# Tuning an antibody against ThiS

A lone tyrosine, set in a helix among charged residues and leucines, marks the antibody's site on the archaeal thiamine biosynthesis protein ThiS. Every structure and effect described here was predicted, and none was measured.

Target: MIVTLPDGEKRLLTLNGCSIKYLLDELGINPLEVLVAKNGRIVPEDDLAEKDDEIKVIRVVHGG

Starting antibody Fv: VH: EVQLVESGGGLVQPGGSLRLSCAASGFTLSTARMHWVRQAPGKGLEWVASIVPSYGQTYYADSVKGRFTISADTSKNTAYLQMNSLRAEDTAVYYCARFDLQSVHGGLDYWGQGTLVTVSS VL: DIQMTQSPSSLSASVGDRVTITCRASQSVVNPVAWYQQKPGKAPKLLIYSDDNLYSGVPSRFSGSRSGTDFTLTISSLQPEDFATYYCQQGDDGLWTFGQGTKVEIK

Predicted starting complex, target first:
């Protein structure tokens, strides 16, 4: 699983699977401040990520 | 070298309070999720609470919710557990432990040596 | 809340034996499971993270696996230093749960 953080840093995680919520919690990312794209598609936090997924965490900048 | 040192344990009567401290060195608390895990004499591990110091998110086990408060002071690189309304069943060794948010390692990779809390009349 | 039930609660084994400890979740678990070793009077040590990954410095005789709601820790050839208590652990919605532990004793 490859995760791109809001600052552009990429991390290779050795996970077989997890929820998006679990992933954000384990990375210490406030879920209220981000959107998550799985394989190029925005997904909710209760969606599942799998071993070979590409995850991009995008900081929400609405209204500043 | 990463080290965690707990302090503040002792003997207290039921209904009393204690504040535990977990002093961290070798890493910055803002890079971690900090956990308290307890172990009653002769029993297994019981997760108690965690905090993400970088934005203040907290989580509690049902057995301590409303009585215990986890906190962190990043300027002192120290996590705390305020324990109120203590009961005999809270008697345990209390460990603090680190979940490193910056590594790809899951789990609690560093633990303190624990501090004993005894709740007895 | 997801409960983790370990079996057996204790076992006796000889050096060189293959030992298997099972942790069963009370419902479907998609999130990673970790395993810890604890010796008397000591803090626990991380053995396995994310179901089957060895933590740094852990001997290759330890392995982990997942099948459905069952999570397994295996020691392929038990050594004298492996006599300890073992715990599984999972997290869901920020709430963590340890199994009740499995004590491995010398026969």
């Amino acid at each position: 699983m490859i995760v791109t953080l809001p600052d552009g840093e990429k991390r290779l995680l050795t996970l077989n699977g997890c929820s998006i919520k679990y992933l954000l919690d384990e990375l210490g990312i406030n879920p209220l401040e981000v959107l998550v794209a799985k394989n190029g598609r925005i997904v909710p936090e209760d969606d599942l990520a799998e071993k070979d997924d590409e995850i991009k965490v995008i900081r929400v900048v609405h209204g500043g | 070298e990463v080290q965690l040192v707990e302090s503040g344990g002792g003997l207290v009567q039921p209904g009393g309070s204690l504040r535990l401290s977990c002093a961290a060195s070798g890493f910055t608390l803002s890079t971690a999720r900090m956990h308290w895990v307890r172990q009653a004499p002769g029993k297994g591990l019981e997760w108690v609470a965690s905090i993400v110091p970088s934005y203040g998110q907290t989580y509690y086990a049902d057995s301590v919710k409303g009585r215990f408060t986890i906190s962190a002071d990043t300027s002192k690189n120290t996590a705390y557990l305020q324990m109120n309304s203590l009961r005999a069943e809270d008697t345990a060794v209390y460990y603090c432990a680190r979940f490193d948010l910056q590594s790809v390692h899951g789990g609690l990779d560093y633990w303190g040596q624990g501090t004993l809390v005894t709740v007895s009349s | 809340d997801i409960q983790m039930t370990q079996s057996p609660s204790s076992l006796s084994a000889s050096v060189g034996d293959r030992v298997t400890i099972t942790c069963r979740a009370s419902q479907s678990v998609v999130n990673p499971v970790a395993w810890y070793q604890q010796k008397p009077g000591k803090a626990p040590k991380l053995l396995i993270y994310s179901d089957d990954n060895l933590y740094s410095g852990v001997p290759s005789r330890f392995s982990g696996s997942r099948s459905g709601t069952d999570f397994t820790l295996t020691i392929s050839s038990l050594q004298p230093e492996d006599f300890a208590t073992y715990y599984c652990q999972q997290g869901d919605d920020g709430l963590w749960t340890f199994g009740q532990g499995t004590k491995v004793e010398i026969k």

Numbering is sequential along each chain, not by an antibody scheme. Each design was built on and compared with the best so far, called the working design.

## 1. Heavy-chain L101I, light-chain P32S

Heavy-chain L101 lay against target L27 and G28, its backbone hydrogen-bonded to R11. Light-chain P32 rested on target L15 and Y22.

Predicted affinity fell sharply, and the starting design was kept. No reliable model of the complex emerged, so contacts could not explain the loss.

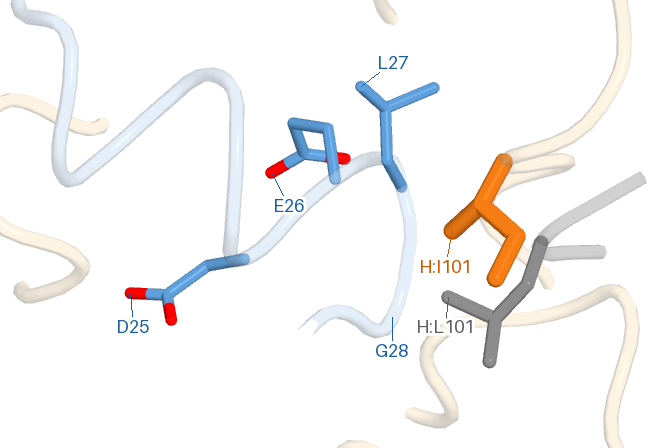
Heavy-chain L101I, with the old side chain gray, the new one orange, and target D25, E26, L27 and G28 blue. Dashes in these pictures mark polar contacts in a single prediction; only those that persist from model to model count as bonds in the text.

## 2. Heavy-chain A32P and Q102L

Heavy-chain A32 had no consistent target contact, and Q102 only grazed target R11.

The modelled interaction got stronger, making this the working design. Heavy-chain L102 nestled against target R11 and L27, while P32 made no lasting contact. Leucine plausibly suited the nonpolar surface formed by a leucine and an arginine's stalk, although proline may also have stiffened its loop.

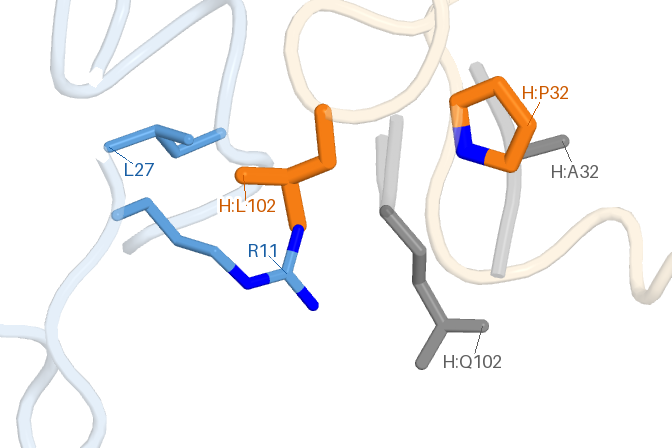
Heavy-chain Q102L and A32P with target R11 and L27.

## 3. Heavy-chain L29R and Q57R

Neither original residue touched the target consistently.

Predicted affinity rose, and both mutations were carried forward. Heavy-chain R57 formed salt bridges with target D25 and E45, whereas R29 found no partner. A long, positive side chain reaching two carboxylates was the likelier cause, though neither mutation was tested alone.

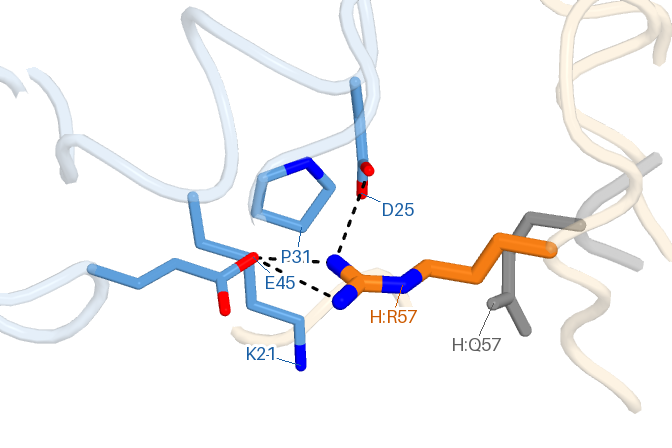
Heavy-chain Q57R with target K21, D25, P31 and E45.

## 4. Heavy-chain S54I, light-chain S50K

Both serines hydrogen-bonded to the target backbone, heavy-chain S54 at G28 and light-chain S50 at T14 and N16.

The pair was expected to reduce affinity greatly and was discarded. Isoleucine touched target G28 without the hydrogen bond. Lysine bonded to target T14 and leaned on L15 but lost N16. Small hydroxyl groups probably fitted better this close to the backbone.

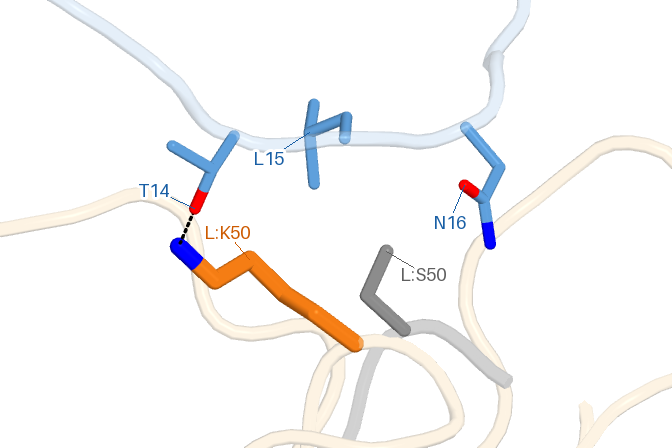
Light-chain S50K with target T14, L15 and N16.

## 5. Heavy-chain Y55K and Y59L

Both tyrosines hydrogen-bonded to target D25. Heavy-chain Y55 also covered target G28 through P31, and Y59 lay against target K21 and D25.

The modelled interaction became much weaker, so the tyrosines stayed. Heavy-chain K55 reached target E33, while L59 lost contact. One new salt bridge apparently could not replace two broad rings and their hydrogen bonds.

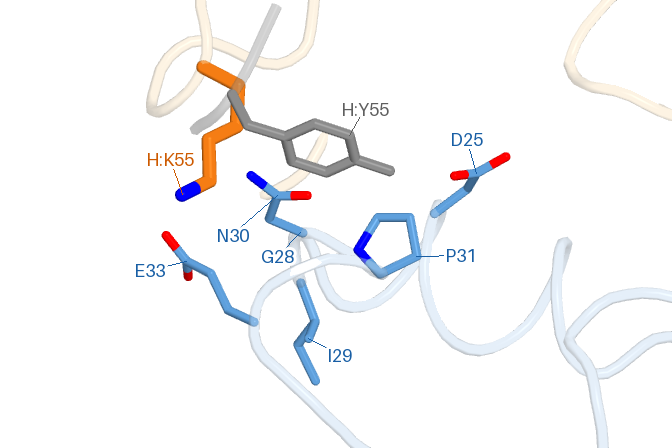
Heavy-chain Y55K with target D25, G28 through P31, and E33.

## 6. Heavy-chain Y55K, light-chain D93W

Heavy-chain Y55 spanned target G28 through P31 and bonded to D25, while light-chain D93 only brushed target K21.

Predicted affinity dropped steeply, and neither mutation was kept. Tryptophan found target S19 and D46, but lysine merely skimmed target N30. Two losses sharing Y55K suggested that the ring mattered, without isolating it.

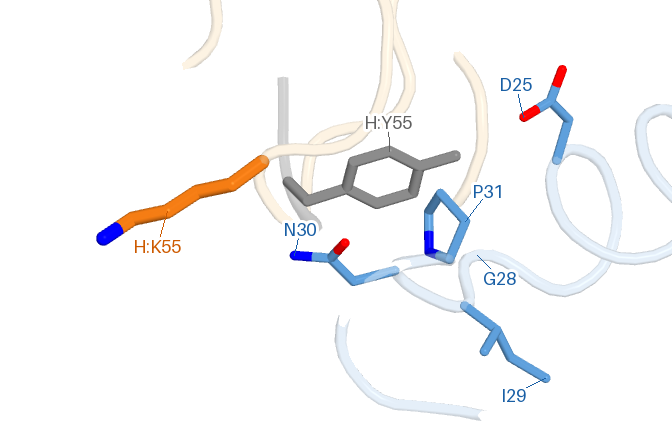
Heavy-chain Y55K with target D25 and G28 through P31.

## 7. Light-chain N31E and D51L

Light-chain N31 touched target C18 and Y22 and hydrogen-bonded to the S19 backbone. Light-chain D51 bonded to target N16.

Predicted affinity hardly moved, and the working design stood. Glutamate kept the backbone bond and added one to the target S19 side chain, while leucine gave up the bond to target N16. Gain and loss may have cancelled.

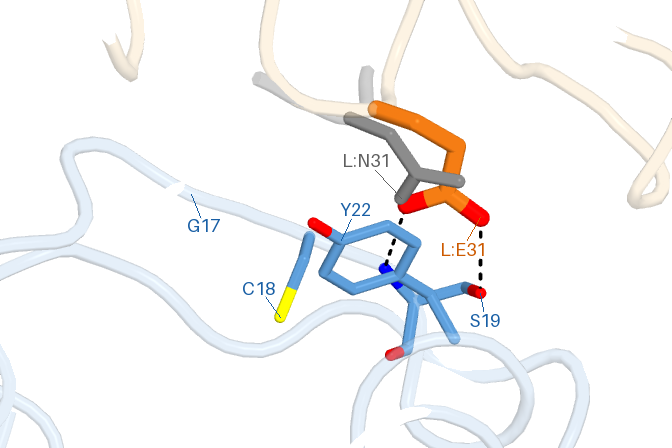
Light-chain N31E with target G17, C18, S19 and Y22.

## 8. Light-chain P32F and D52H

Light-chain P32 sat against target Y22, and light-chain D52 hydrogen-bonded to target N16.

These mutations were expected to hurt badly and were dropped. Both new residues retained those contacts, but several heavy-chain contacts disappeared, including L101 with target L13. The bulkier phenylalanine might have shifted how the antibody sat.

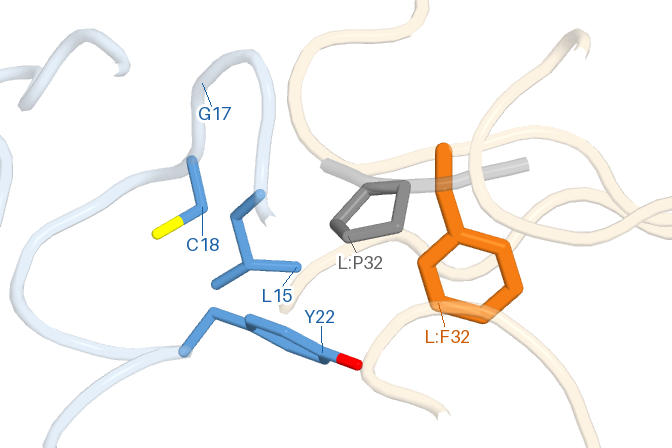
Light-chain P32F with target L15, G17, C18 and Y22.

## 9. Heavy-chain H105Y, light-chain N31F

Heavy-chain H105 lay along target L13, T14 and L15, hydrogen-bonding to the backbone and side chain of T14. Light-chain N31 met target C18, Y22 and the S19 backbone.

A large fall in predicted affinity left the working design unchanged. The complex could not be modelled with confidence, so crowding of these polar contacts by larger rings remained only a guess.

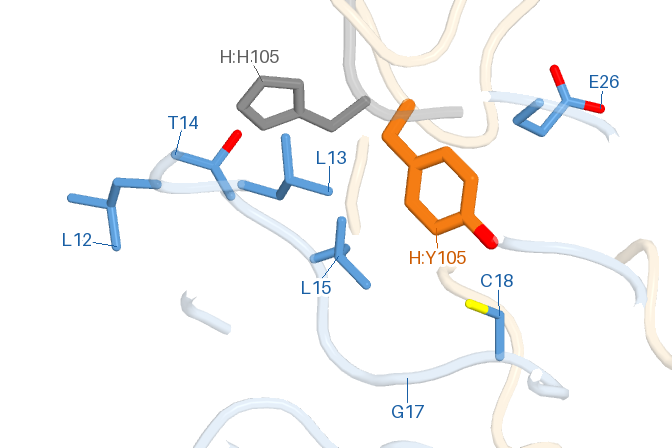
Heavy-chain H105Y with target residues including L13, T14 and L15.

## 10. Heavy-chain S54D, light-chain N31I

Both original side chains hydrogen-bonded to the target backbone, serine at G28 and asparagine at S19.

The modelled interaction weakened greatly, and the pair was set aside. Aspartate made no stable contact, and isoleucine still touched target C18 and Y22 but could not bond to S19. Losing both backbone bonds was a plausible cause, since the tolerated glutamate in design 7 had preserved the one to S19.

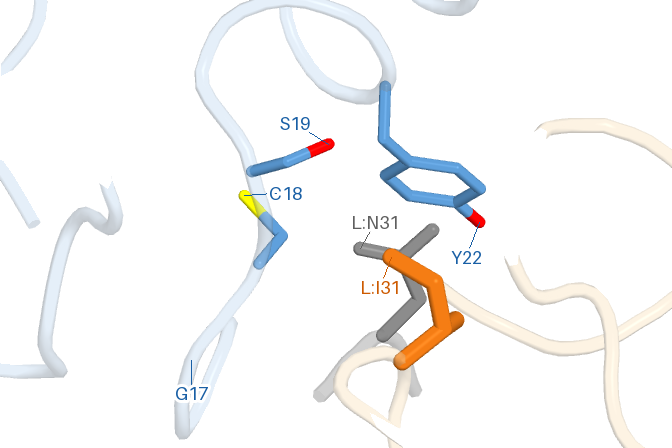
Light-chain N31I with target G17, C18, S19 and Y22.

## 11. Heavy-chain V52I and F99S

Heavy-chain V52 contacted target D25 and G28, and the F99 ring pressed against target E26.

The mutations were expected to enhance affinity, and both joined the working design. Isoleucine kept valine's partners, while serine hydrogen-bonded to target E26. Heavy-chain L101 gained a backbone-to-backbone bond with E26 and contact with target L23. A small hydroxyl probably suited the carboxylate better and let the loop settle closer, though isoleucine may have contributed.

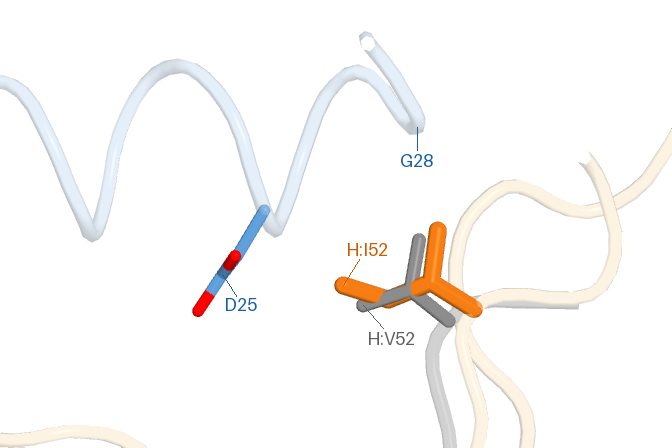
Heavy-chain V52I with target D25 and G28.

## 12. Light-chain G91L and D93L

Light-chain G91 scarcely reached target Y22, and the D93 backbone hydrogen-bonded to target K21.

Predicted affinity fell a long way, so neither was retained. Light-chain L91 pressed on target Y22, but L93 lost contact. Heavy-chain R57 lost both salt bridges, and S99 its bond to target E26. Bulk in place of glycine may have displaced the target.

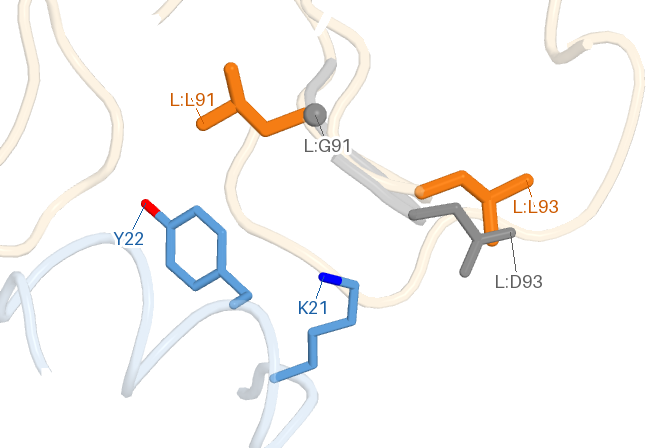
Light-chain G91L and D93L with target K21 and Y22.

## 13. Light-chain V29I and V30S

Light-chain V29 had no regular partner, while V30 rested on target C18 and L48.

The modelled interaction was about as strong as before, and the valines stayed. Isoleucine found no contact and serine made only glancing ones, suggesting that this nonpolar patch contributed little.

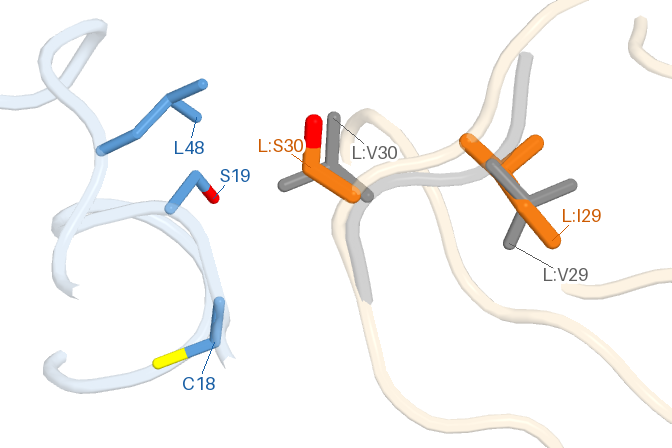
Light-chain V30S and V29I with target C18, S19 and L48.

## 14. Light-chain N53Y and D93G

Light-chain N53 lightly touched target T14, and D93 bonded to target K21 through its backbone.

The pair was expected neither to help nor to hurt and was not adopted. Tyrosine settled against target T14, glycine only brushed K21, and heavy-chain R57 lost its bridge to target E45. These changes were perhaps minor or offsetting.

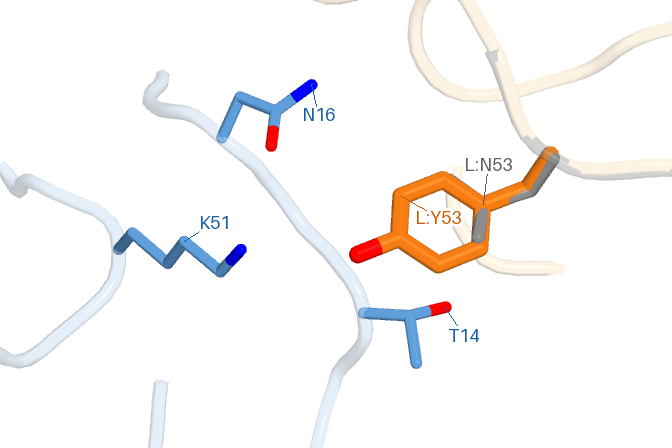
Light-chain N53Y with target T14, N16 and K51.

## 15. Heavy-chain S54I and Y55R

Heavy-chain S54 bonded to the target G28 backbone, and Y55 covered target I29, N30 and P31.

Predicted affinity declined sharply, and both mutations were rejected. Arginine formed a salt bridge with target D25 and still touched N30 and P31, but isoleucine lost the backbone bond. As in design 5, a new charge pair apparently did not repay the lost contacts.

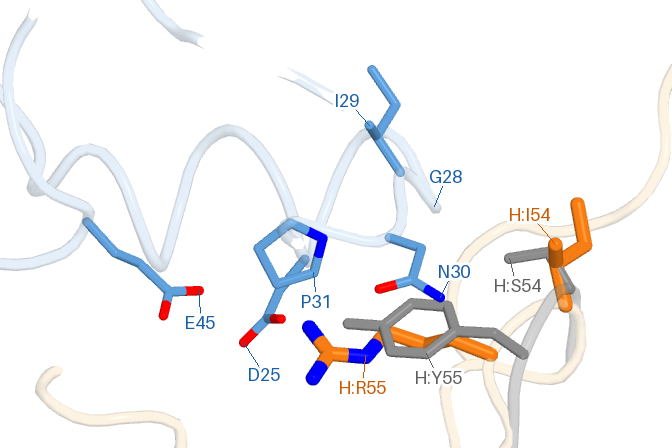
Heavy-chain Y55R and S54I with target D25, G28 through P31, and E45.

## The resulting antibody

Design 11 was the best overall, with predicted affinity far above the start. It carried heavy-chain L29R, A32P, V52I, Q57R, F99S and Q102L, with the light chain unchanged.

Final sequence: VH: EVQLVESGGGLVQPGGSLRLSCAASGFTRSTPRMHWVRQAPGKGLEWVASIIPSYGRTYYADSVKGRFTISADTSKNTAYLQMNSLRAEDTAVYYCARSDLLSVHGGLDYWGQGTLVTVSS VL: DIQMTQSPSSLSASVGDRVTITCRASQSVVNPVAWYQQKPGKAPKLLIYSDDNLYSGVPSRFSGSRSGTDFTLTISSLQPEDFATYYCQQGDDGLWTFGQGTKVEIK

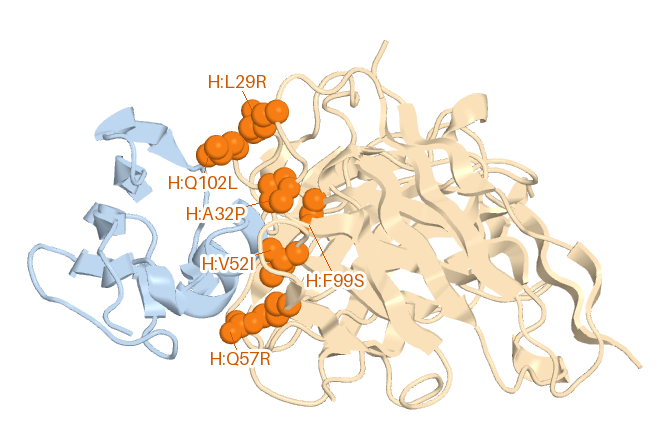
The final complex, with the target pale blue, the antibody pale orange and the mutated side chains as orange spheres.

## What this target wants

The predictions favored meeting the target's acidic residues with positive or hydroxyl groups: heavy-chain R57 and Y59 at target D25, and heavy-chain R33 and S99 at target E26. They favored leucines at heavy-chain 101 and 102 against the nonpolar patch around target L27, and the ring of heavy-chain Y55 over target I29 through P31. Exposed target backbone was best matched by polar side chains, such as heavy-chain S54 and H105 and light-chain N31 and S50.

Because mutations came in pairs, these individual preferences remain inferences. Light-chain 30, 51 and 53 appeared tolerant. The predictions disfavored giving up side-chain hydrogen bonds to the backbone at target S19 or G28, exchanging heavy-chain Y55 for a positive residue, and adding bulk at light-chain 32 or 91 beside target Y22.